Interface mutations in a minibinder against a Thermococcus ABC transporter ATPase

The starting design was a 64-residue helical minibinder that rested its second and third helices against an ABC transporter ATPase from Thermococcus. All structures and changes in binding described here were computed, and none was checked by experiment.

Target sequence: MIKVENLSILYRVNGREFLGLKNFSGEFMEGEIGVIFGPSGSGKTSLLLSIGTLLRPAEGRVLYDGVDVYSLLEKKVRELRKNLGISFQEPTFVNVLSVWENIELGLYASGRLNEEFKKRARELAETLGIAQILNKKPNEISGGEARRAAIVRALAHDPRTILLDEPTAYLDAGSAEKLIEILREERERGKILILTTHDPVLEKVADRRFTLQYGMPVGTET

Starting design: MEGFNKLNREEKKEFFKNTPKYLKEAVKRLKEIDDDDKEEKEEAQDIVSDLYTIAEGGKYLLFQ

Predicted complex (target, then binder):
């Protein structure tokens, strides 16, 4: 399980500090989809980055099975990240590589580049309707295709923990429903899923819900 | 990732610009290492993993 304790995040830009998130607490369990709702600028991406080991909090802790991930030696964090899948709202690709080569690179980085995981990646791409663009370069695809490709990349190595930032952005209703089906299947396989969104379509899949506004939690979970 | 996190914002931007090149070379080196050289292979894998994390994180890593 993942536990977040009194998490606060500060950004420093040109010597100035900005509060990204203040005093968030919550738990995210195997076999559950946790959804963090809120508008742009509410702290959703900051929270997801900190849970994903990519943004050290100013206060509080992120615990994976009771272990504070920001107290770990770099080698241990690196091992933990091999079991994380992360998709950002605006995904970044290696532009000189095809979409497929970017996905393979993710498999290679996790130590899972083999025929089993390649098959999984191709099946995910087929389900999300991007099989036809795998040979294209990232600058040759639409924002919706890039979003779906980043989700395939985040899932391809079969991670224990799946972190998706605004996963239905740029998706039509049909594509969003296919993504929801994948997320339900990953939930049934015992994965930890944490989604950020402002899109109410994800309300129907939430096993736990949190709401952020102005960098602060509001309302009650569940 | 420790060395990257110590860079200032402008140094991080320059690193991001070159990350595709660094990653391509790191993968090539990893493929050239004999599978029996387990320690060297693991070290090269760690470099690929860190560069991939930087490439995937992109602009979201600038403020750390």
């Amino acid at each position: 399980m993942i536990k977040v304790e009194n998490l606060s995040i500060l950004y420093r830009v040109n010597g100035r500090e900005f509060l990204g998130l203040k005093n968030f607490s919550g738990e995210f369990m195997e076999g559950e989809i946790g959804v963090i709702f809120g508008p742009s600028g509410s702290g959703k991406t900051s929270l997801l980055l900190s849970i994903g080991t990519l943004l050290r909090p100013a206060e509080g802790r992120v615990l994976y099975d009771g272990v504070d991930v920001y107290s770990l030696l770099e080698k241990k964090v690196r091992e933990l990240r091999k079991n994380l899948g992360i998709s950002f709202q605006e995904p970044t690709f290696v532009n000189v590589l095809s979409v497929w080569e970017n996905i393979e690179l993710g498999l290679y980085a996790s130590g899972r580049l083999n025929e089993e995981f390649k098959k999984r990646a191709r099946e995910l791409a087929e389900t999300l309707g991007i099989a036809q663009i795998l040979n294209k370069k990232p600058n040759e695809i639409s924002g919706g295709e890039a979003r779906r490709a980043a989700i395939v990349r985040a899932l391809a190595h079969d991670p224990r923990t799946i972190l998706l930032d605004e996963p239905t952005a740029y998706l039509d209703a049909g594509s969003a429903e296919k993504l929801i089906e994948i997320l339900r299947e990953e939930r049934e396989r015992g994965k930890i899923l944490i989604l950020t969104t402002h899109d109410p379509v994800l309300e129907k899949v939430a096993d736990r819900r949190f709401t952020l506004q102005y960098g602060m939690p509001v309302g009650t979970e569940t | 990732m420790e060395g990257f996190n110590k860079l200032n914002r402008e140094e991080k931007k320059e690193f991001f610009k070159n990350t595709p090149k660094y990653l391509k070379e790191a993968v090539k080196r990893l493929k050239e290492i004999d599978d029996d050289d387990k320690e060297e292979k693991e070290e090269a894998q760690d470099i690929v993993s860190d560069l991939y994390t930087i490439a995937e994180g992109g602009k979201y890593l600038l403020f750390q």

The binder's second helix lay along target Val94, Leu105 and Tyr108. Its third ran from target Lys75 and Arg78, past Ala109 and Arg153, to Phe88, while its amino terminus met target Glu74. Each mutant was built from and compared with the working design, the best binder so far.

The first mutant, p.Asp50Tyr, replaced an aspartate that formed a salt bridge with target Arg78 but sat near the like-charged Glu74. It was expected to be a weaker binder. Its placement was uncertain, but losing the bridge plausibly cost more than relieving the repulsion gained.

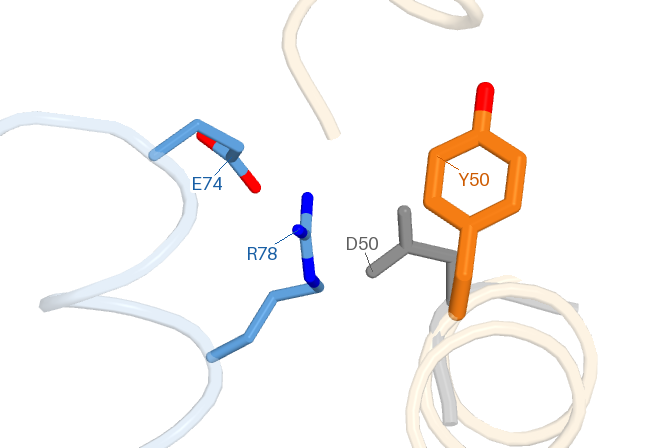
Binder p.Asp50Tyr beside target Glu74 and Arg78, with the old side chain gray, the new one orange and target residues blue. Here and below, any dashes link polar atoms that lie close in one sampled model; the discussion ignores those that don't recur across predictions.

In p.Met1Asp/p.Glu2His, both original residues hydrogen-bonded through their backbones to target Glu74. Predicted binding weakened, and no reliable pose emerged. Aspartate may have been repelled by that glutamate, though the two mutations were not separated.

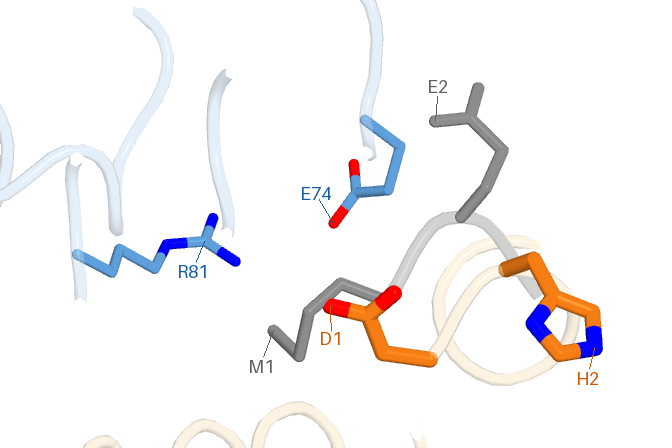
Binder p.Met1Asp/p.Glu2His near target Glu74 and Arg81.

The pair p.Asp46Arg/p.Tyr60Phe changed an aspartate bridging target Lys75 and Arg78, and a tyrosine that lay against target Thr45, Leu49 and Phe88 and hydrogen-bonded to the Glu90 backbone. A weaker binder was expected. With no dependable pose, either charge repulsion or the missing hydroxyl could have been responsible.

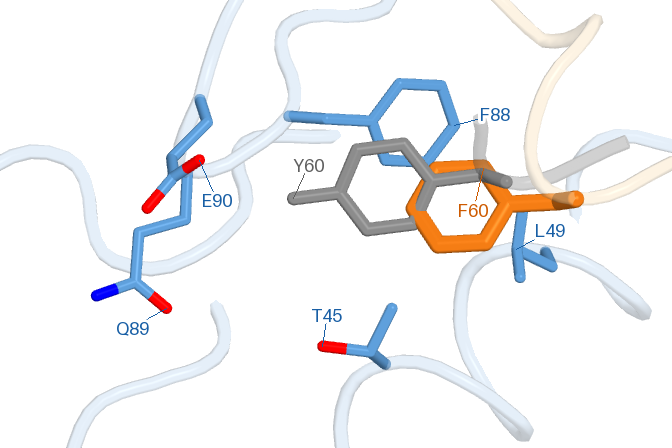
Binder p.Tyr60Phe among target Thr45, Leu49, Phe88 and Glu90.

On its own, p.Met1Asn altered a residue whose backbone bonded to target Glu74. This mutant was also predicted to bind more weakly, and its position was unresolved. A backbone contact does not explain why the side chain mattered.

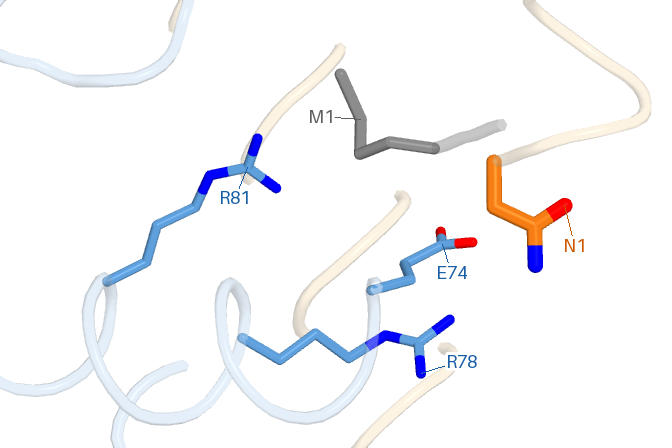
Binder p.Met1Asn near target Glu74, Arg78 and Arg81.

Before p.Glu42Gln/p.Gln45Trp/p.Lys59Asn, the glutamate paired with target Lys75, the glutamine bonded to the backbone of target Tyr108 and Ala109, and the lysine paired with target Glu90. The mutant was expected to be a much weaker binder and could not be placed reliably. Removing charge pairs while adding bulk probably strained the fit.

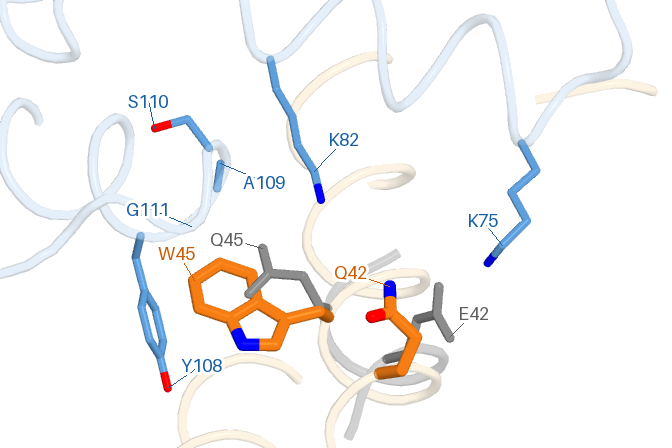
Binder p.Glu42Gln/p.Gln45Trp, laid onto the earlier design's pose, near target Lys75, Tyr108 and Ala109.

With p.Gln45Leu/p.Ala55Gln, the same backbone-bonding glutamine changed along with an alanine that grazed target Thr92. Predicted binding was about the same, and neither mutation was kept. The leucine met target Lys82, Ala109 and Gly111, and the new glutamine met target Val94, so added packing may have offset the lost hydrogen bonding.

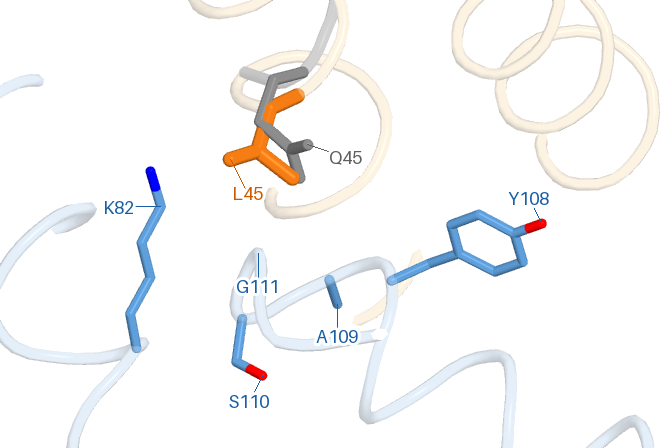
Binder p.Gln45Leu beside target Lys82, Ala109 and Gly111.

Binder Tyr52 nestled against target Leu105, Gly106, Ala109 and Arg153, and p.Tyr52Ser removed its ring. Expected binding fell sharply. No trustworthy pose remained, presumably because serine was too small and polar to fill this largely nonpolar site.

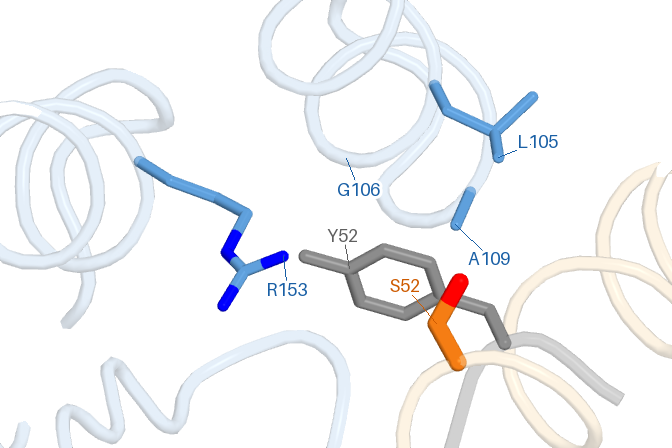
Binder p.Tyr52Ser facing target Leu105, Gly106, Ala109 and Arg153.

In the second helix, p.Leu23Phe enlarged a residue resting on target Leu105. The prediction was a weaker binder. The ring also reached target Val94, but binder Glu56 lost its salt bridge to target Arg153, and binder Tyr60 its bond to the target Glu90 backbone. The extra bulk may have shifted the neighboring helix.

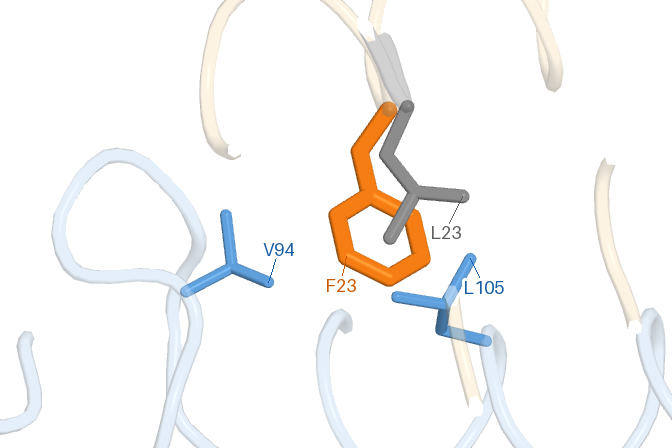
Binder p.Leu23Phe beside target Val94 and Leu105.

The mutation p.Tyr52Phe took only the hydroxyl from the ring lying against target Leu105, Gly106, Ala109 and Arg153. This mutant was expected to be a stronger binder and became the working design. The ring kept its partners, while target Tyr108 gained a hydrogen bond from binder Lys31 and traded packing with binder Leu30 for Val48. Burying a hydroxyl without a partner is costly, which may explain the preference.

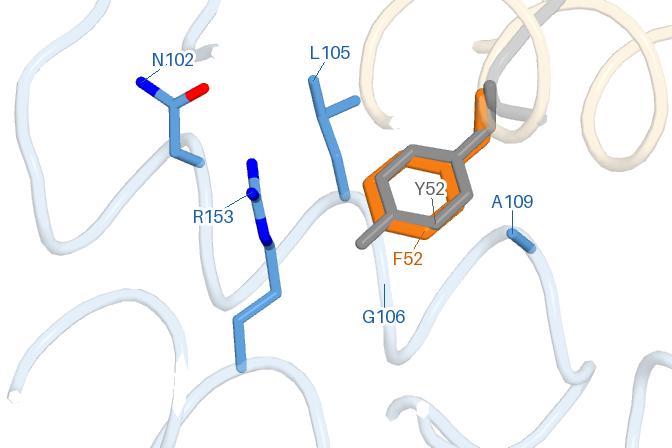
Binder p.Tyr52Phe facing target Leu105, Gly106, Ala109 and Arg153.

Next, p.Met1Glu/p.Glu2His/p.Lys59Arg changed the terminal residues bonded to target Glu74 and the lysine paired with target Glu90. Much weaker binding was predicted. Arginine preserved the salt bridge, but the first two residues lost steady contact, making the terminus the likelier cause.

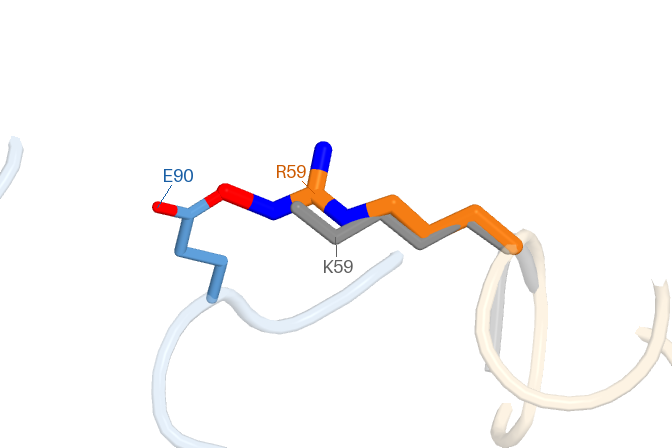
Binder p.Lys59Arg beside target Glu90.

The mutant p.Glu2Arg/p.Lys24Leu/p.Phe52Trp replaced a glutamate near target Glu74, a lysine with no lasting target contact, and the ring against target Leu105, Gly106, Ala109 and Arg153. It was expected to be a stronger binder, and all three mutations were carried forward. Arginine formed a salt bridge with target Glu74, leucine brushed target Val94, Val96, Leu97 and Leu105, and tryptophan kept the ring's partners. Fuller nonpolar packing probably contributed.

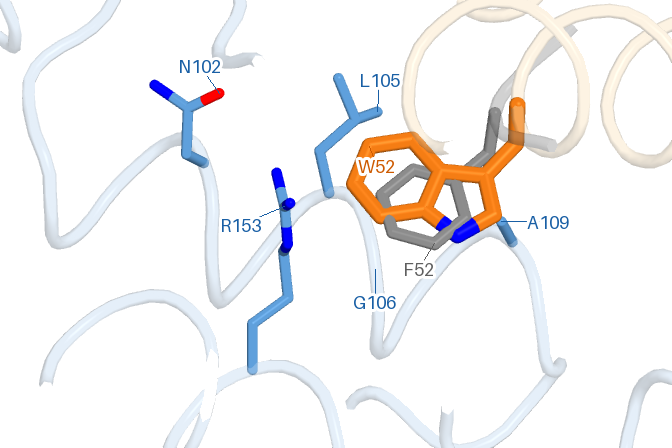
Binder p.Phe52Trp facing target Leu105, Gly106, Ala109 and Arg153.

Two leucines changed in p.Leu24Phe/p.Leu30Gly, the first skimming the patch around target Val94 and the second leaning on target Tyr108. A far weaker binder was expected, with no settled pose. Glycine could have removed packing and loosened the helix, or phenylalanine could have crowded the patch.

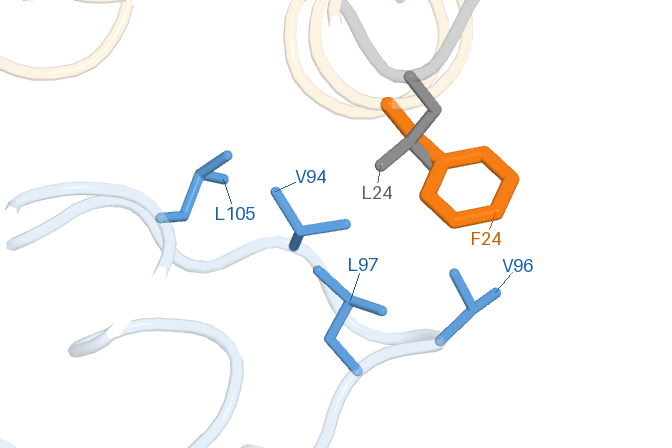
Binder p.Leu24Phe near target Val94, Val96, Leu97 and Leu105.

In p.Leu30Arg/p.Ser49Asn/p.Ala55Asp, the leucine had rested on target Tyr108, the serine had lightly touched target Arg78, Lys82 and Ala109, and the alanine had grazed target Thr92. Predicted binding dropped steeply, and the arrangement was uncertain. New charges beside nonpolar surface may have been poorly tolerated.

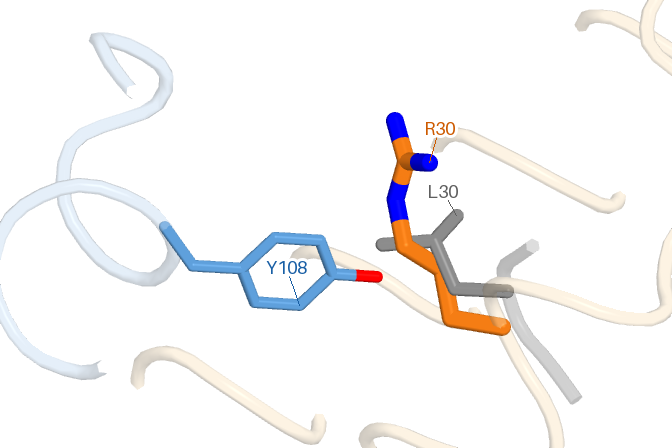
Binder p.Leu30Arg beside target Tyr108.

The reversion p.Arg2Glu replaced the arginine paired with target Glu74. Expected binding was essentially unchanged, and the working design kept arginine. The backbone hydrogen bond and packing survived despite the like charges. This suggested that the earlier three-mutation gain came mainly from binder Leu24, Trp52 or both.

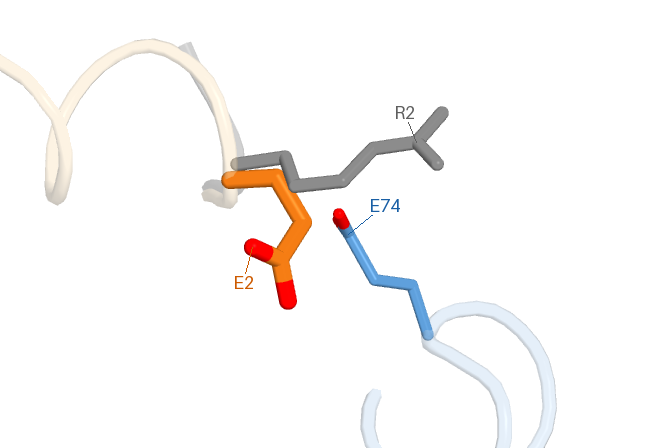
Binder p.Arg2Glu beside target Glu74.

The pair p.Gly57Val/p.Lys59Asn altered a glycine just reaching target Phe88 and the lysine bridging to target Glu90. It was expected to be a weaker binder. Valine packed against target Leu54 and Phe88, but asparagine only brushed target Thr92, and binder Arg2 lost its salt bridge. The loss at target Glu90 may have outweighed the packing, or valine may have fitted the helix poorly.

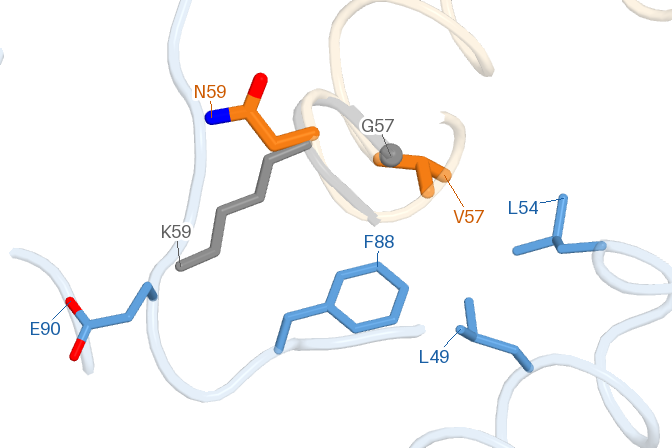
Binder p.Gly57Val/p.Lys59Asn near target Leu54, Phe88 and Glu90.

The single mutation p.Ala55Leu lengthened the side chain grazing target Thr92. A stronger binder was predicted, and it became the working design. Leucine packed against target Thr92 and Val94, and binder Pro20 and Leu24 also settled on that valine. Closing this nonpolar cluster apparently outweighed losing the bridge between binder Glu56 and target Arg153.

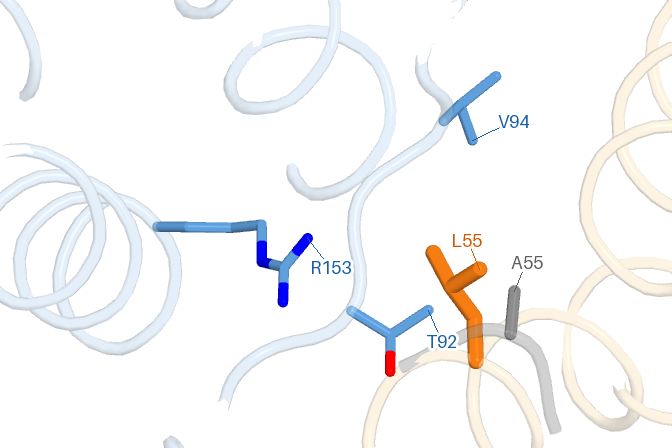
Binder p.Ala55Leu near target Thr92, Val94 and Arg153.

In p.Glu56Thr/p.Gly57Ser, both original residues lightly touched target Phe88, and the glutamate also skimmed target Ile86. The mutant was expected to be a stronger binder, and both mutations were kept. Serine packed against target Phe88, while threonine grazed it and target Arg153. Binder Thr53, Leu55 and Phe63 lost packing with target Arg81, Thr92 and Tyr11, respectively. Replacing glycine may have steadied the helix and filled a small gap, but neither mutation was tested alone.

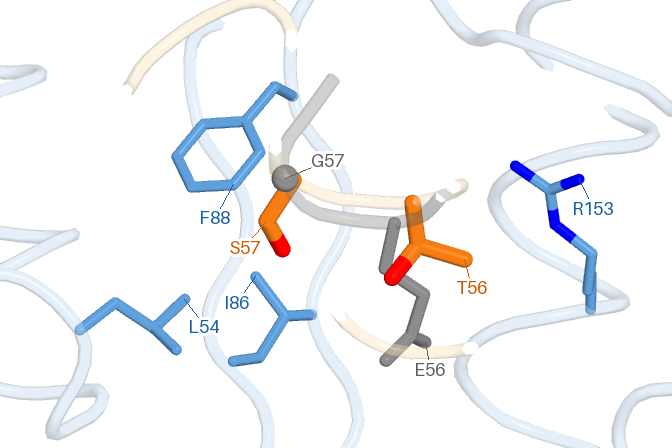
Binder p.Glu56Thr/p.Gly57Ser near target Ile86, Phe88 and Arg153.

That mutant was the best design overall. It differed from the start by p.Glu2Arg/p.Lys24Leu/p.Tyr52Trp/p.Ala55Leu/p.Glu56Thr/p.Gly57Ser, had a confidently modeled interface, and was expected to be a much stronger binder.

Final design: MRGFNKLNREEKKEFFKNTPKYLLEAVKRLKEIDDDDKEEKEEAQDIVSDLWTILTSGKYLLFQ

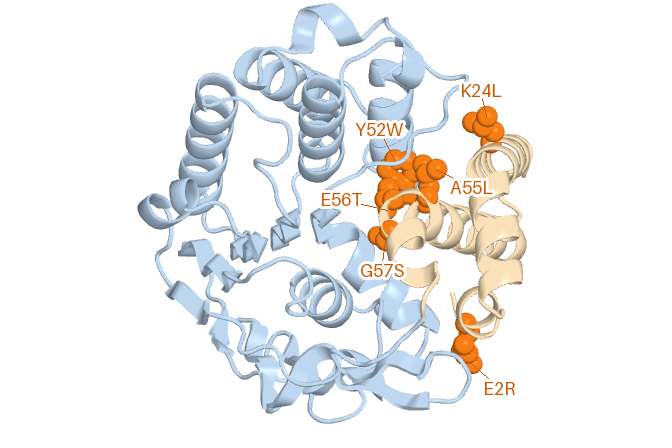
The final complex, with the target pale blue, the binder pale orange and side chains that differ from the start as orange spheres.

The predictions favored a binder that covered the target's nonpolar surface from Val94 to Ala109. At binder position 52 that meant an aromatic ring without a hydroxyl, with tryptophan in the best combination. Leucine suited position 55, alongside binder leucines 23, 24 and 30. Near target Phe88, the favored arrangement was binder Thr56 with a small Ser57, while binder Tyr60 supplied both packing and a hydrogen bond.

Around that core, the predictions favored keeping binder Glu42, Asp46 and Asp50 acidic opposite target Lys75 and Arg78, and retaining binder Met1, whereas position 2 accepted either charge. They argued against a small polar residue at binder position 52 and against phenylalanine at 23. Less certainly, because these mutations came in groups, they also disfavored glycine at 30, charges at 30 or 55, and replacing Lys59.